Substitutions in a minibinder against a bacterial DUF1731 protein

The target was a bacterial DUF1731 domain-containing protein, possibly a single domain of it. Its site combined an exposed strand edge, a largely nonpolar helix face and the neighbouring loops.

Target sequence: MAIFRFGVVLARDGGALQQMLPPFKLGLGGPIAGGKQGFSWIHIEDLMQAYRFVIEKKLDGIFNLTAPQITDNALFTKELGAALNRPAVMPIPAFGLRLAYGEGATSLTSGQKVLPERLLNEGFEFRYPDLKKAFGDLFR

Starting 67-residue minibinder: EEYFEVLLLFLAYVALEMTKAKGPEIATLIFDEEEFEKIYEEIKNMSKEERAEYAREYYEELRRENQ

This is the structural model for those sequences.
Amino acid sequence: MAIFRFGVVLARDGGALQQMLPPFKLGLGGPIAGGKQGFSWIHIEDLMQAYRFVIEKKLDGIFNLTAPQITDNALFTKELGAALNRPAVMPIPAFGLRLAYGEGATSLTSGQKVLPERLLNEGFEFRYPDLKKAFGDLFR
Amino acid sequence: EEYFEVLLLFLAYVALEMTKAKGPEIATLIFDEEEFEKIYEEIKNMSKEERAEYAREYYEELRRENQ
């Protein structure tokens, strides 16, 4: 039995990334609540290959399906802005999120920095280990 | 193989729905081989769109059970 823990799945055609794109494409993106909260992510192709890797090898236990680049919201925001060739410097304060989303804003301000230690120890190789590579594929 | 192609895509759809709903929070999925073999038998003859809908419903049921 395997337990999969995963962060934001980055895909060209759906998921959280597609919901984030409109303000970033307009140059209105920016760090949320100071940007220091973790932002663990994985490219959808790496997600699928990690599933296959664990299932085919019949590995058991807990696997973090997250890219090995330690990422916080500020780094993610910077790299997304750069990939779109747009500024991403419009800070979004935490209280503004609470006014707009109430308690749902907590999920945007409380992310964790999660590392794929089991996958790496088992020999899994990420195709998209960093945001530059991931966005290079997703926005090509 | 067809089983892996269908299963991996299904699991990817479930993960997309979970992380869309949770944002940057870590989401957890338990992989039980017997459960997912049964899911494969239910969806193997479905269209791509029907499988995506099944994955959304699967996630919604997991969410209710954990509340």

All structures and outcomes described here were predicted computationally, and none was measured experimentally.

In the starting design, the binder's first helix ran from target I55 and E56, past Y51 and F6, to V9 and G15. Binder A27, L29 and F31 formed a strand that paired through backbone hydrogen bonds with target F6, F4 and A2. Each variant was compared with the parent, the best design at that point, and its substitutions were kept only if it replaced that parent.

A15S improved predicted binding and was carried forward. In the first helix, serine kept alanine's contact with target F6 and added a hydrogen bond to target Y51, which gave up its bond to the backbone of binder L11 and met binder L29. A small hydroxyl group probably suited this position by satisfying the tyrosine without crowding either ring.

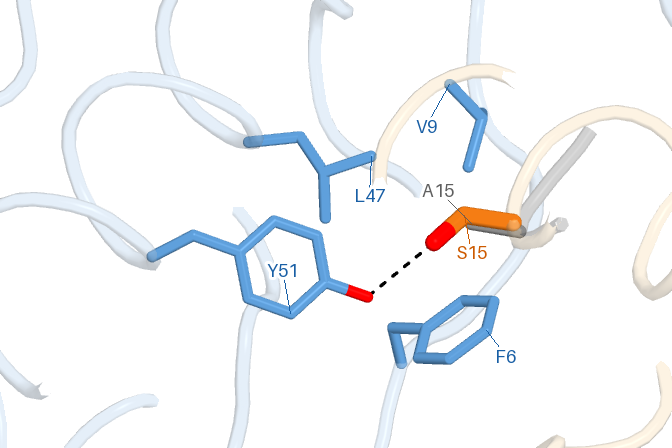
A15S, with the old side chain in gray, the new one in orange and target F6, V9, L47 and Y51 in blue. In every panel, a dashed line is a polar contact in that particular model; some don't hold up in repeat predictions, and the text doesn't count them.

K20S+I26L+A27Y greatly reduced predicted binding. In the parent, binder K20 lay against target G15 and Q19, loop residue I26 touched target R5, F6, Q112 and V114, and A27 paired with target F6. The variant could not be placed reliably, so the cause remained unassigned.

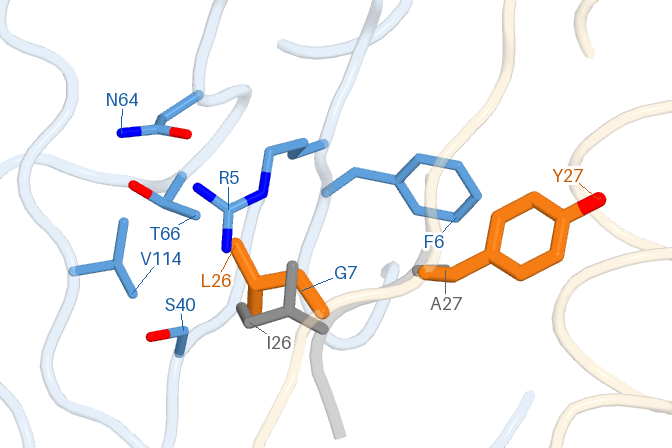
I26L and A27Y near target R5, F6 and V114.

With K20R+E25M+I26L+A27G, predicted binding was weaker. This variant altered the same positions plus binder E25, a loop residue resting on target S107, and its binding mode was uncertain. Glycine may have loosened the pairing strand, but no substitution was isolated.

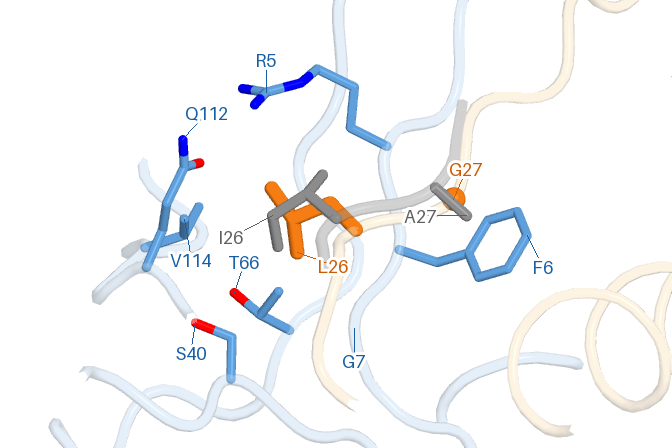
I26L and A27G beside target R5, F6, Q112 and V114.

F4Y left predicted binding essentially unchanged. Near the start of the binder helix, phenylalanine had touched target I55 and E56, whereas tyrosine kept only E56. Either aromatic ring appeared acceptable there.

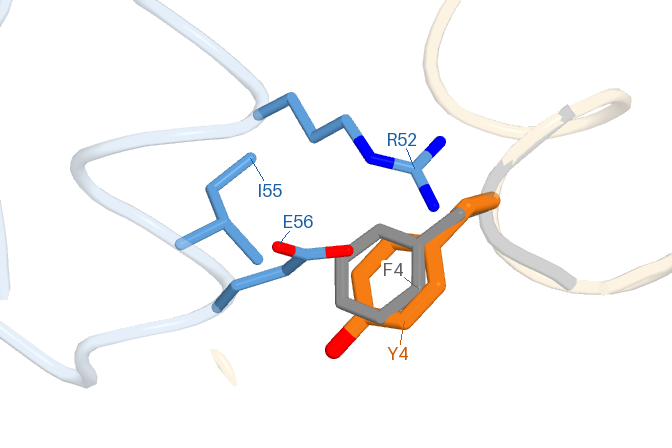
F4Y with target R52, I55 and E56.

P24R made no appreciable difference to predicted binding. In the binder loop, arginine retained proline's contact with target F39 and exchanged target S107 for L108, so the longer side chain seemed mainly to redistribute contacts.

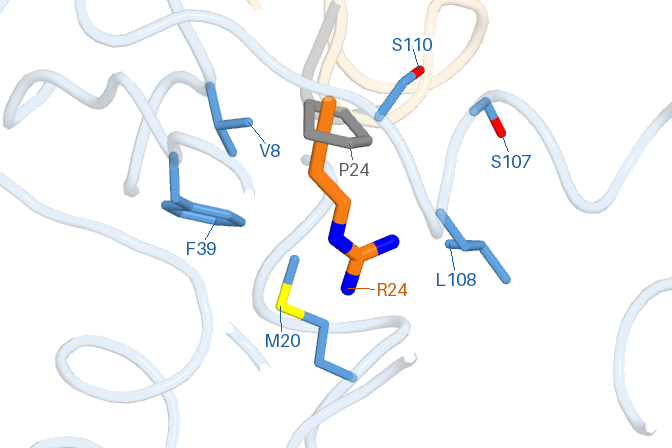
P24R among target F39, S107 and L108.

Predicted binding was also about the same with P24T. Threonine stayed against target F39 but lost S107. Together with the arginine result, this suggested that the loop did not depend on proline's rigid ring.

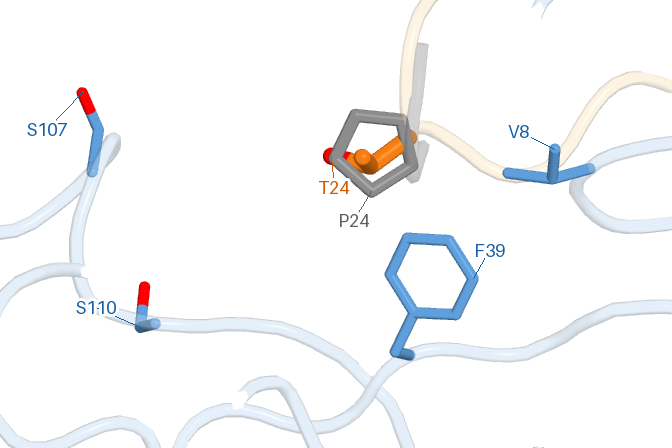
P24T near target F39 and S107.

T19D strengthened predicted binding and gave the next parent. Threonine, late in the binder's first helix, had contacted target F6, V8 and V9. Aspartate left F6, kept V8 and V9, and hydrogen-bonded to the backbone of target V9 and A16. A carboxylate can accept bonds from several backbone NH groups, which plausibly explained its fit against this stretch of the target.

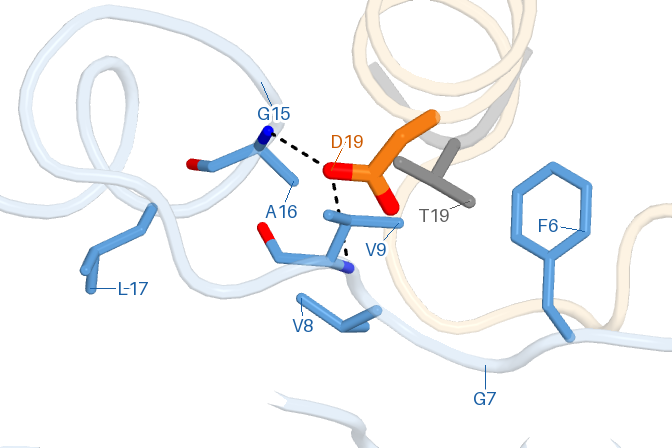
T19D beside target V8, V9, G15 and A16.

I26M improved predicted binding further and was retained. Methionine preserved the binder loop's contacts with target R5, F6 and V114 and also reached T66. Binder K22 meanwhile gained contact with target F6 and a hydrogen bond to the target G7 backbone. The flexible, unbranched side chain probably followed this surface better than isoleucine.

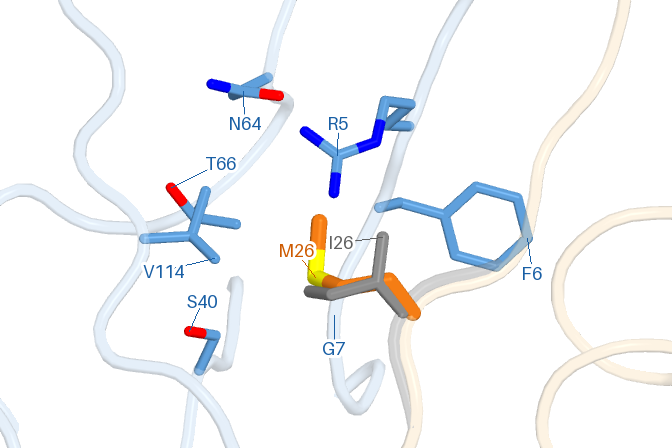
I26M with target R5, F6, T66 and V114.

L8Y made predicted binding much weaker. Like leucine, tyrosine projected from the binder helix onto target Y51 and R52, while binder F4 lost target E56 and binder D19 lost target G15. The ring may have been too bulky between the helices, although these modest contact changes did not explain the size of the loss.

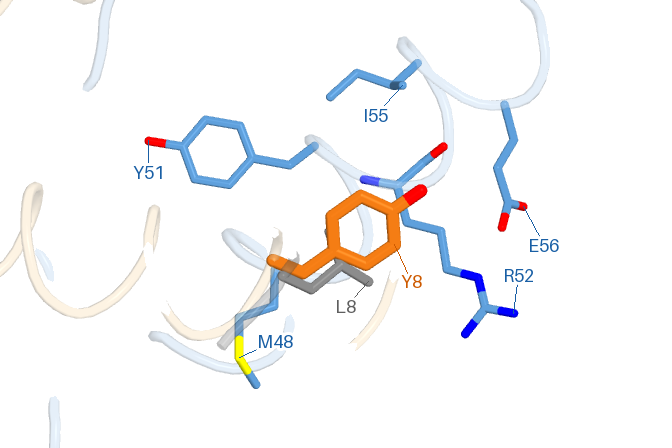
L8Y facing target M48, Y51 and R52.

For L11D+L16F+M26L+F31S, predicted binding was sharply reduced, and no dependable complex emerged. All the replaced binder residues had made nonpolar contacts: L11 with target Y51, L16 with target V9 and I44, M26 around target F6, and F31 with target A2, F4 and I55. Polar groups at positions 11 and 31 were plausible liabilities, but their effects could not be separated from the rest.

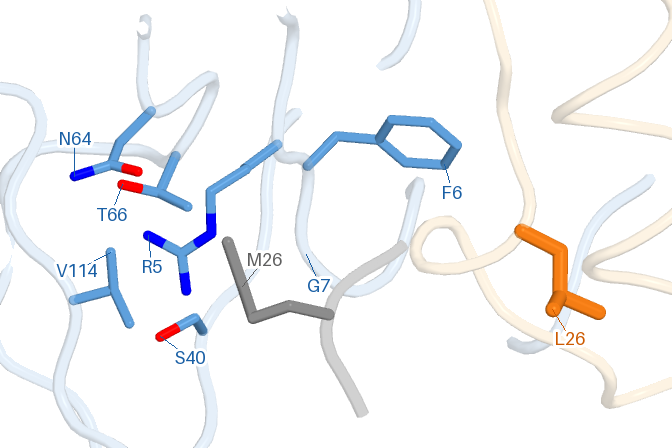
M26L near target R5, F6, T66 and V114, with the variant laid onto the parent's pose.

K20M weakened predicted binding. Lysine, near the end of the binder helix, had touched target G15 and Q19, but methionine kept only G15. Binder L29 also lost target Y51. A polar side chain may have been better suited to lie beside the target glutamine.

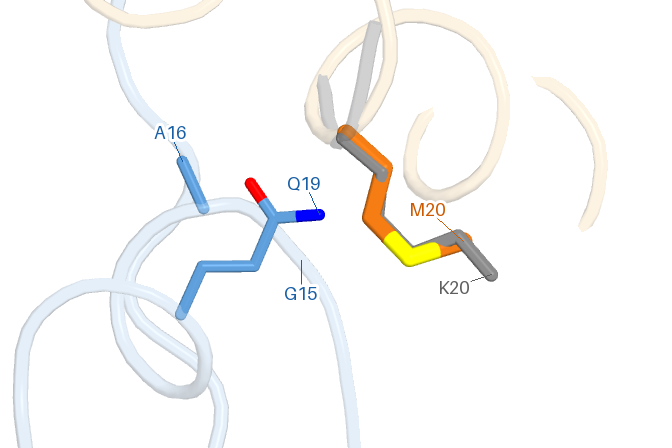
K20M beside target G15, A16 and Q19.

With L8G, predicted binding was effectively unchanged. Glycine only grazed target M48, Y51 and R52, while binder L9 came into contact with M48. The leucine side chain thus seemed dispensable, perhaps because its neighbour compensated, and the position tolerated removal of bulk far better than a tyrosine ring.

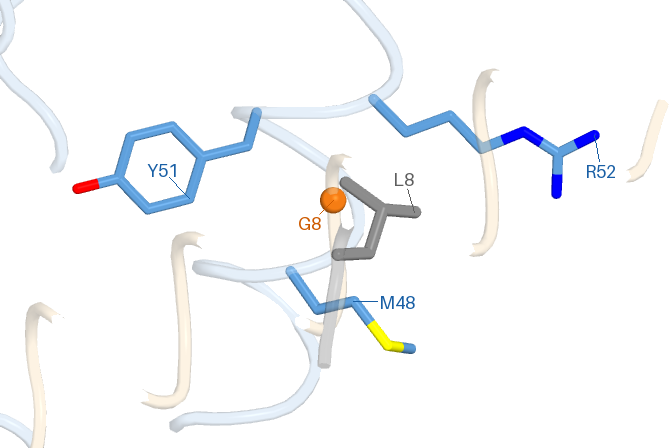
L8G opposite target M48, Y51 and R52.

S15L+K20E+K22T+F31L gave much weaker predicted binding. The substitutions removed the binder hydroxyl bonded to target Y51, the lysines contacting target Q19 and G7, and the ring lying against target F4 and I55. Any of these losses could have contributed, and the variant's placement was too uncertain to show new contacts.

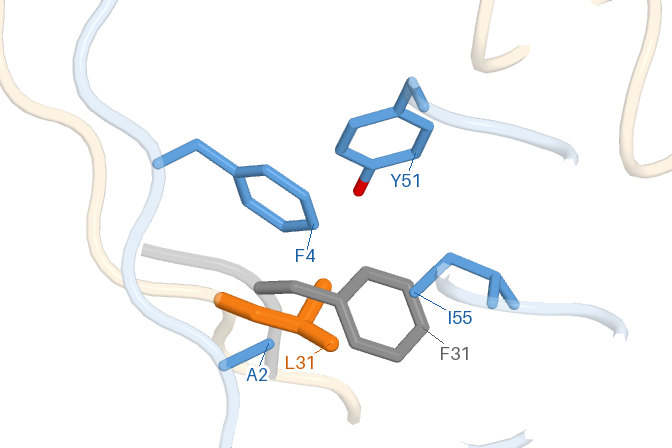
F31L with target A2, F4, Y51 and I55.

E2D+L8G+K20E+A27N improved predicted binding and became the parent. Binder D2 formed a salt bridge with target R52, where glutamate had made no lasting contact, and G8 again only brushed the target helix. Binder E20 stayed against target G15 and made a backbone hydrogen bond to Q19, while binder N27 preserved the strand pairing with target F6. Binder L16 gained target A11 and G14, although binder K22 lost target F6 and G7. The new polar contacts may have driven the gain, but only L8G had been tested alone, with little effect.

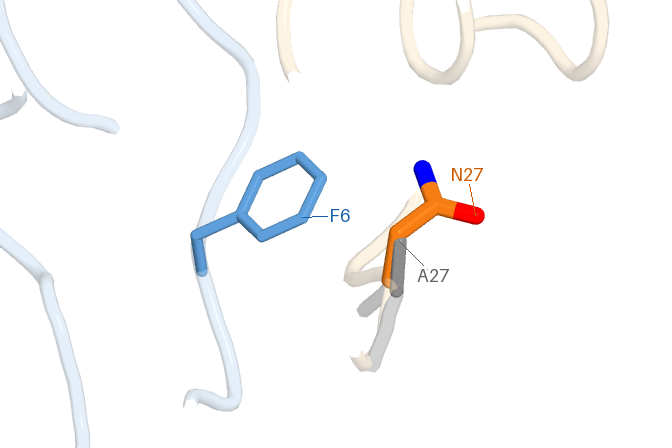
A27N next to target F6.

Predicted binding fell steeply with Y3W+L16R+D19H+K22R, and the binder shifted on the target. Binder R16 lost leucine's contacts with target V9, A11, G14 and I44, H19 lacked aspartate's bonds to the target backbone, and the salt bridge from binder D2 disappeared. Binder W3 reached target Y51, while position 22 remained peripheral. Larger side chains at 16 and 19 probably fitted the target loop poorly, though neither was tested separately.

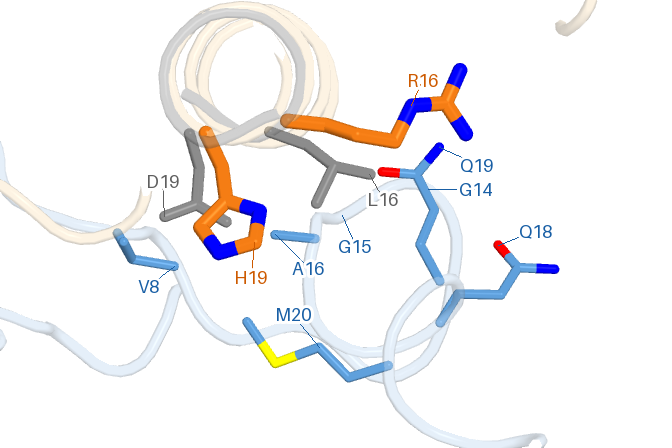
L16R and D19H near target V8, G15, A16 and Q19, with the parent laid onto the variant's pose.

E25V had little effect on predicted binding. Valine touched target S107 just as glutamate had, suggesting that this binder loop position did not need a charge.

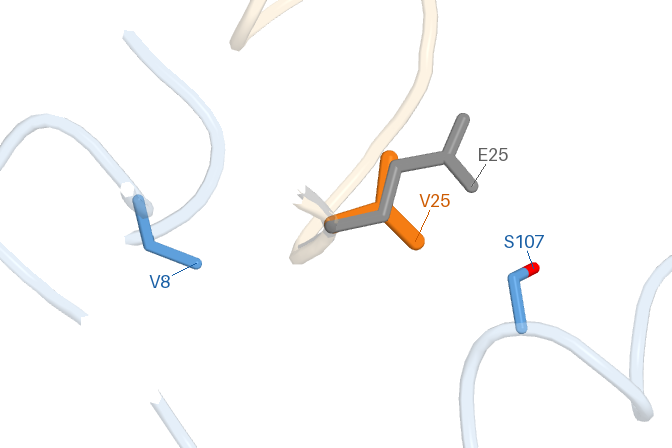
E25V with target V8 and S107.

L11Q reduced predicted binding. Both side chains extended from the binder helix to target Y51, so no lost contact accounted for the result. Leucine presumably offered the aromatic ring a better nonpolar surface than glutamine, whose amide is costly to shield from water.

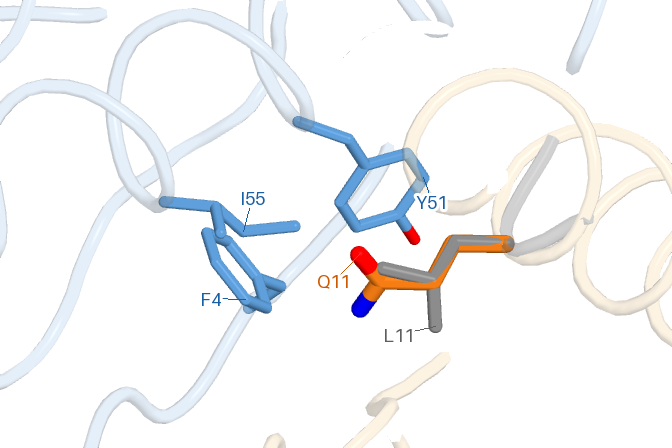
L11Q beside target F4, Y51 and I55.

F4Y+L9K+A52K produced stronger predicted binding and was kept. Binder Y4 retained contact with target R52, I55 and E56, and K9 lay against target M48 as leucine had. Position 52, in the binder's third helix, made no persistent target contact before or after. Binder A12 newly touched target L47 and Y51, hinting at closer seating of the helix. F4Y had been neutral in an earlier parent, and the gain could not be assigned to one substitution.

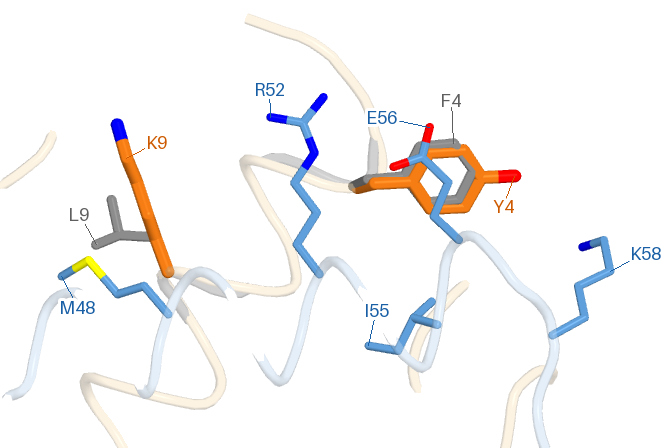
F4Y and L9K along target M48, R52, I55 and E56.

The best design overall carried E2D+F4Y+L8G+L9K+A15S+T19D+K20E+I26M+A27N+A52K. Its predicted binding was much stronger than that of the starting design, and its interface was modelled with confidence.

Final sequence: EDYYEVLGKFLAYVSLEMDEAKGPEMNTLIFDEEEFEKIYEEIKNMSKEERKEYAREYYEELRRENQ

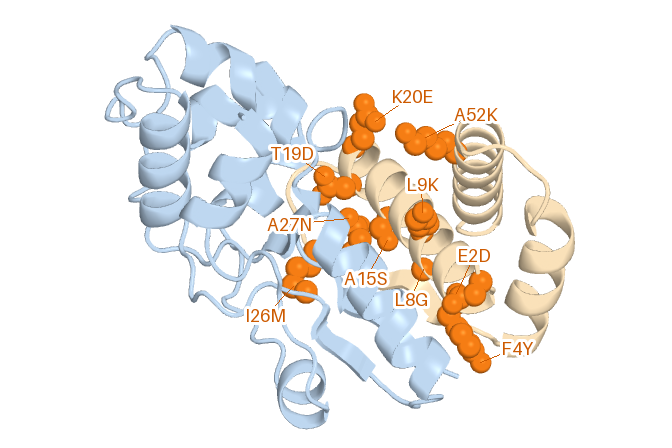
The final complex, with the target in pale blue, the binder in pale orange and side chains that differ from the start as orange spheres.

Overall, the predictions favored a binder whose strand at positions 27 to 31 paired with the target's edge while its helix covered target F6 and Y51. The best-supported choices were serine at binder position 15 to bond with target Y51, aspartate at 19 for the backbone of target V9 and A16, methionine at 26 beside target F6 and V114, and nonpolar leucine at 11. Hydrophobic binder residues L16 and F31, and acidic D2 and E20, also belonged to the favored interface, although their evidence came from combined substitutions. Binder positions 4, 24 and 25 tolerated the single changes tried. The predictions disfavored tyrosine at 8, glutamine at 11 and methionine at 20 and, less certainly, larger residues at 15, 16 and 19 or loss of the aromatic ring at 31.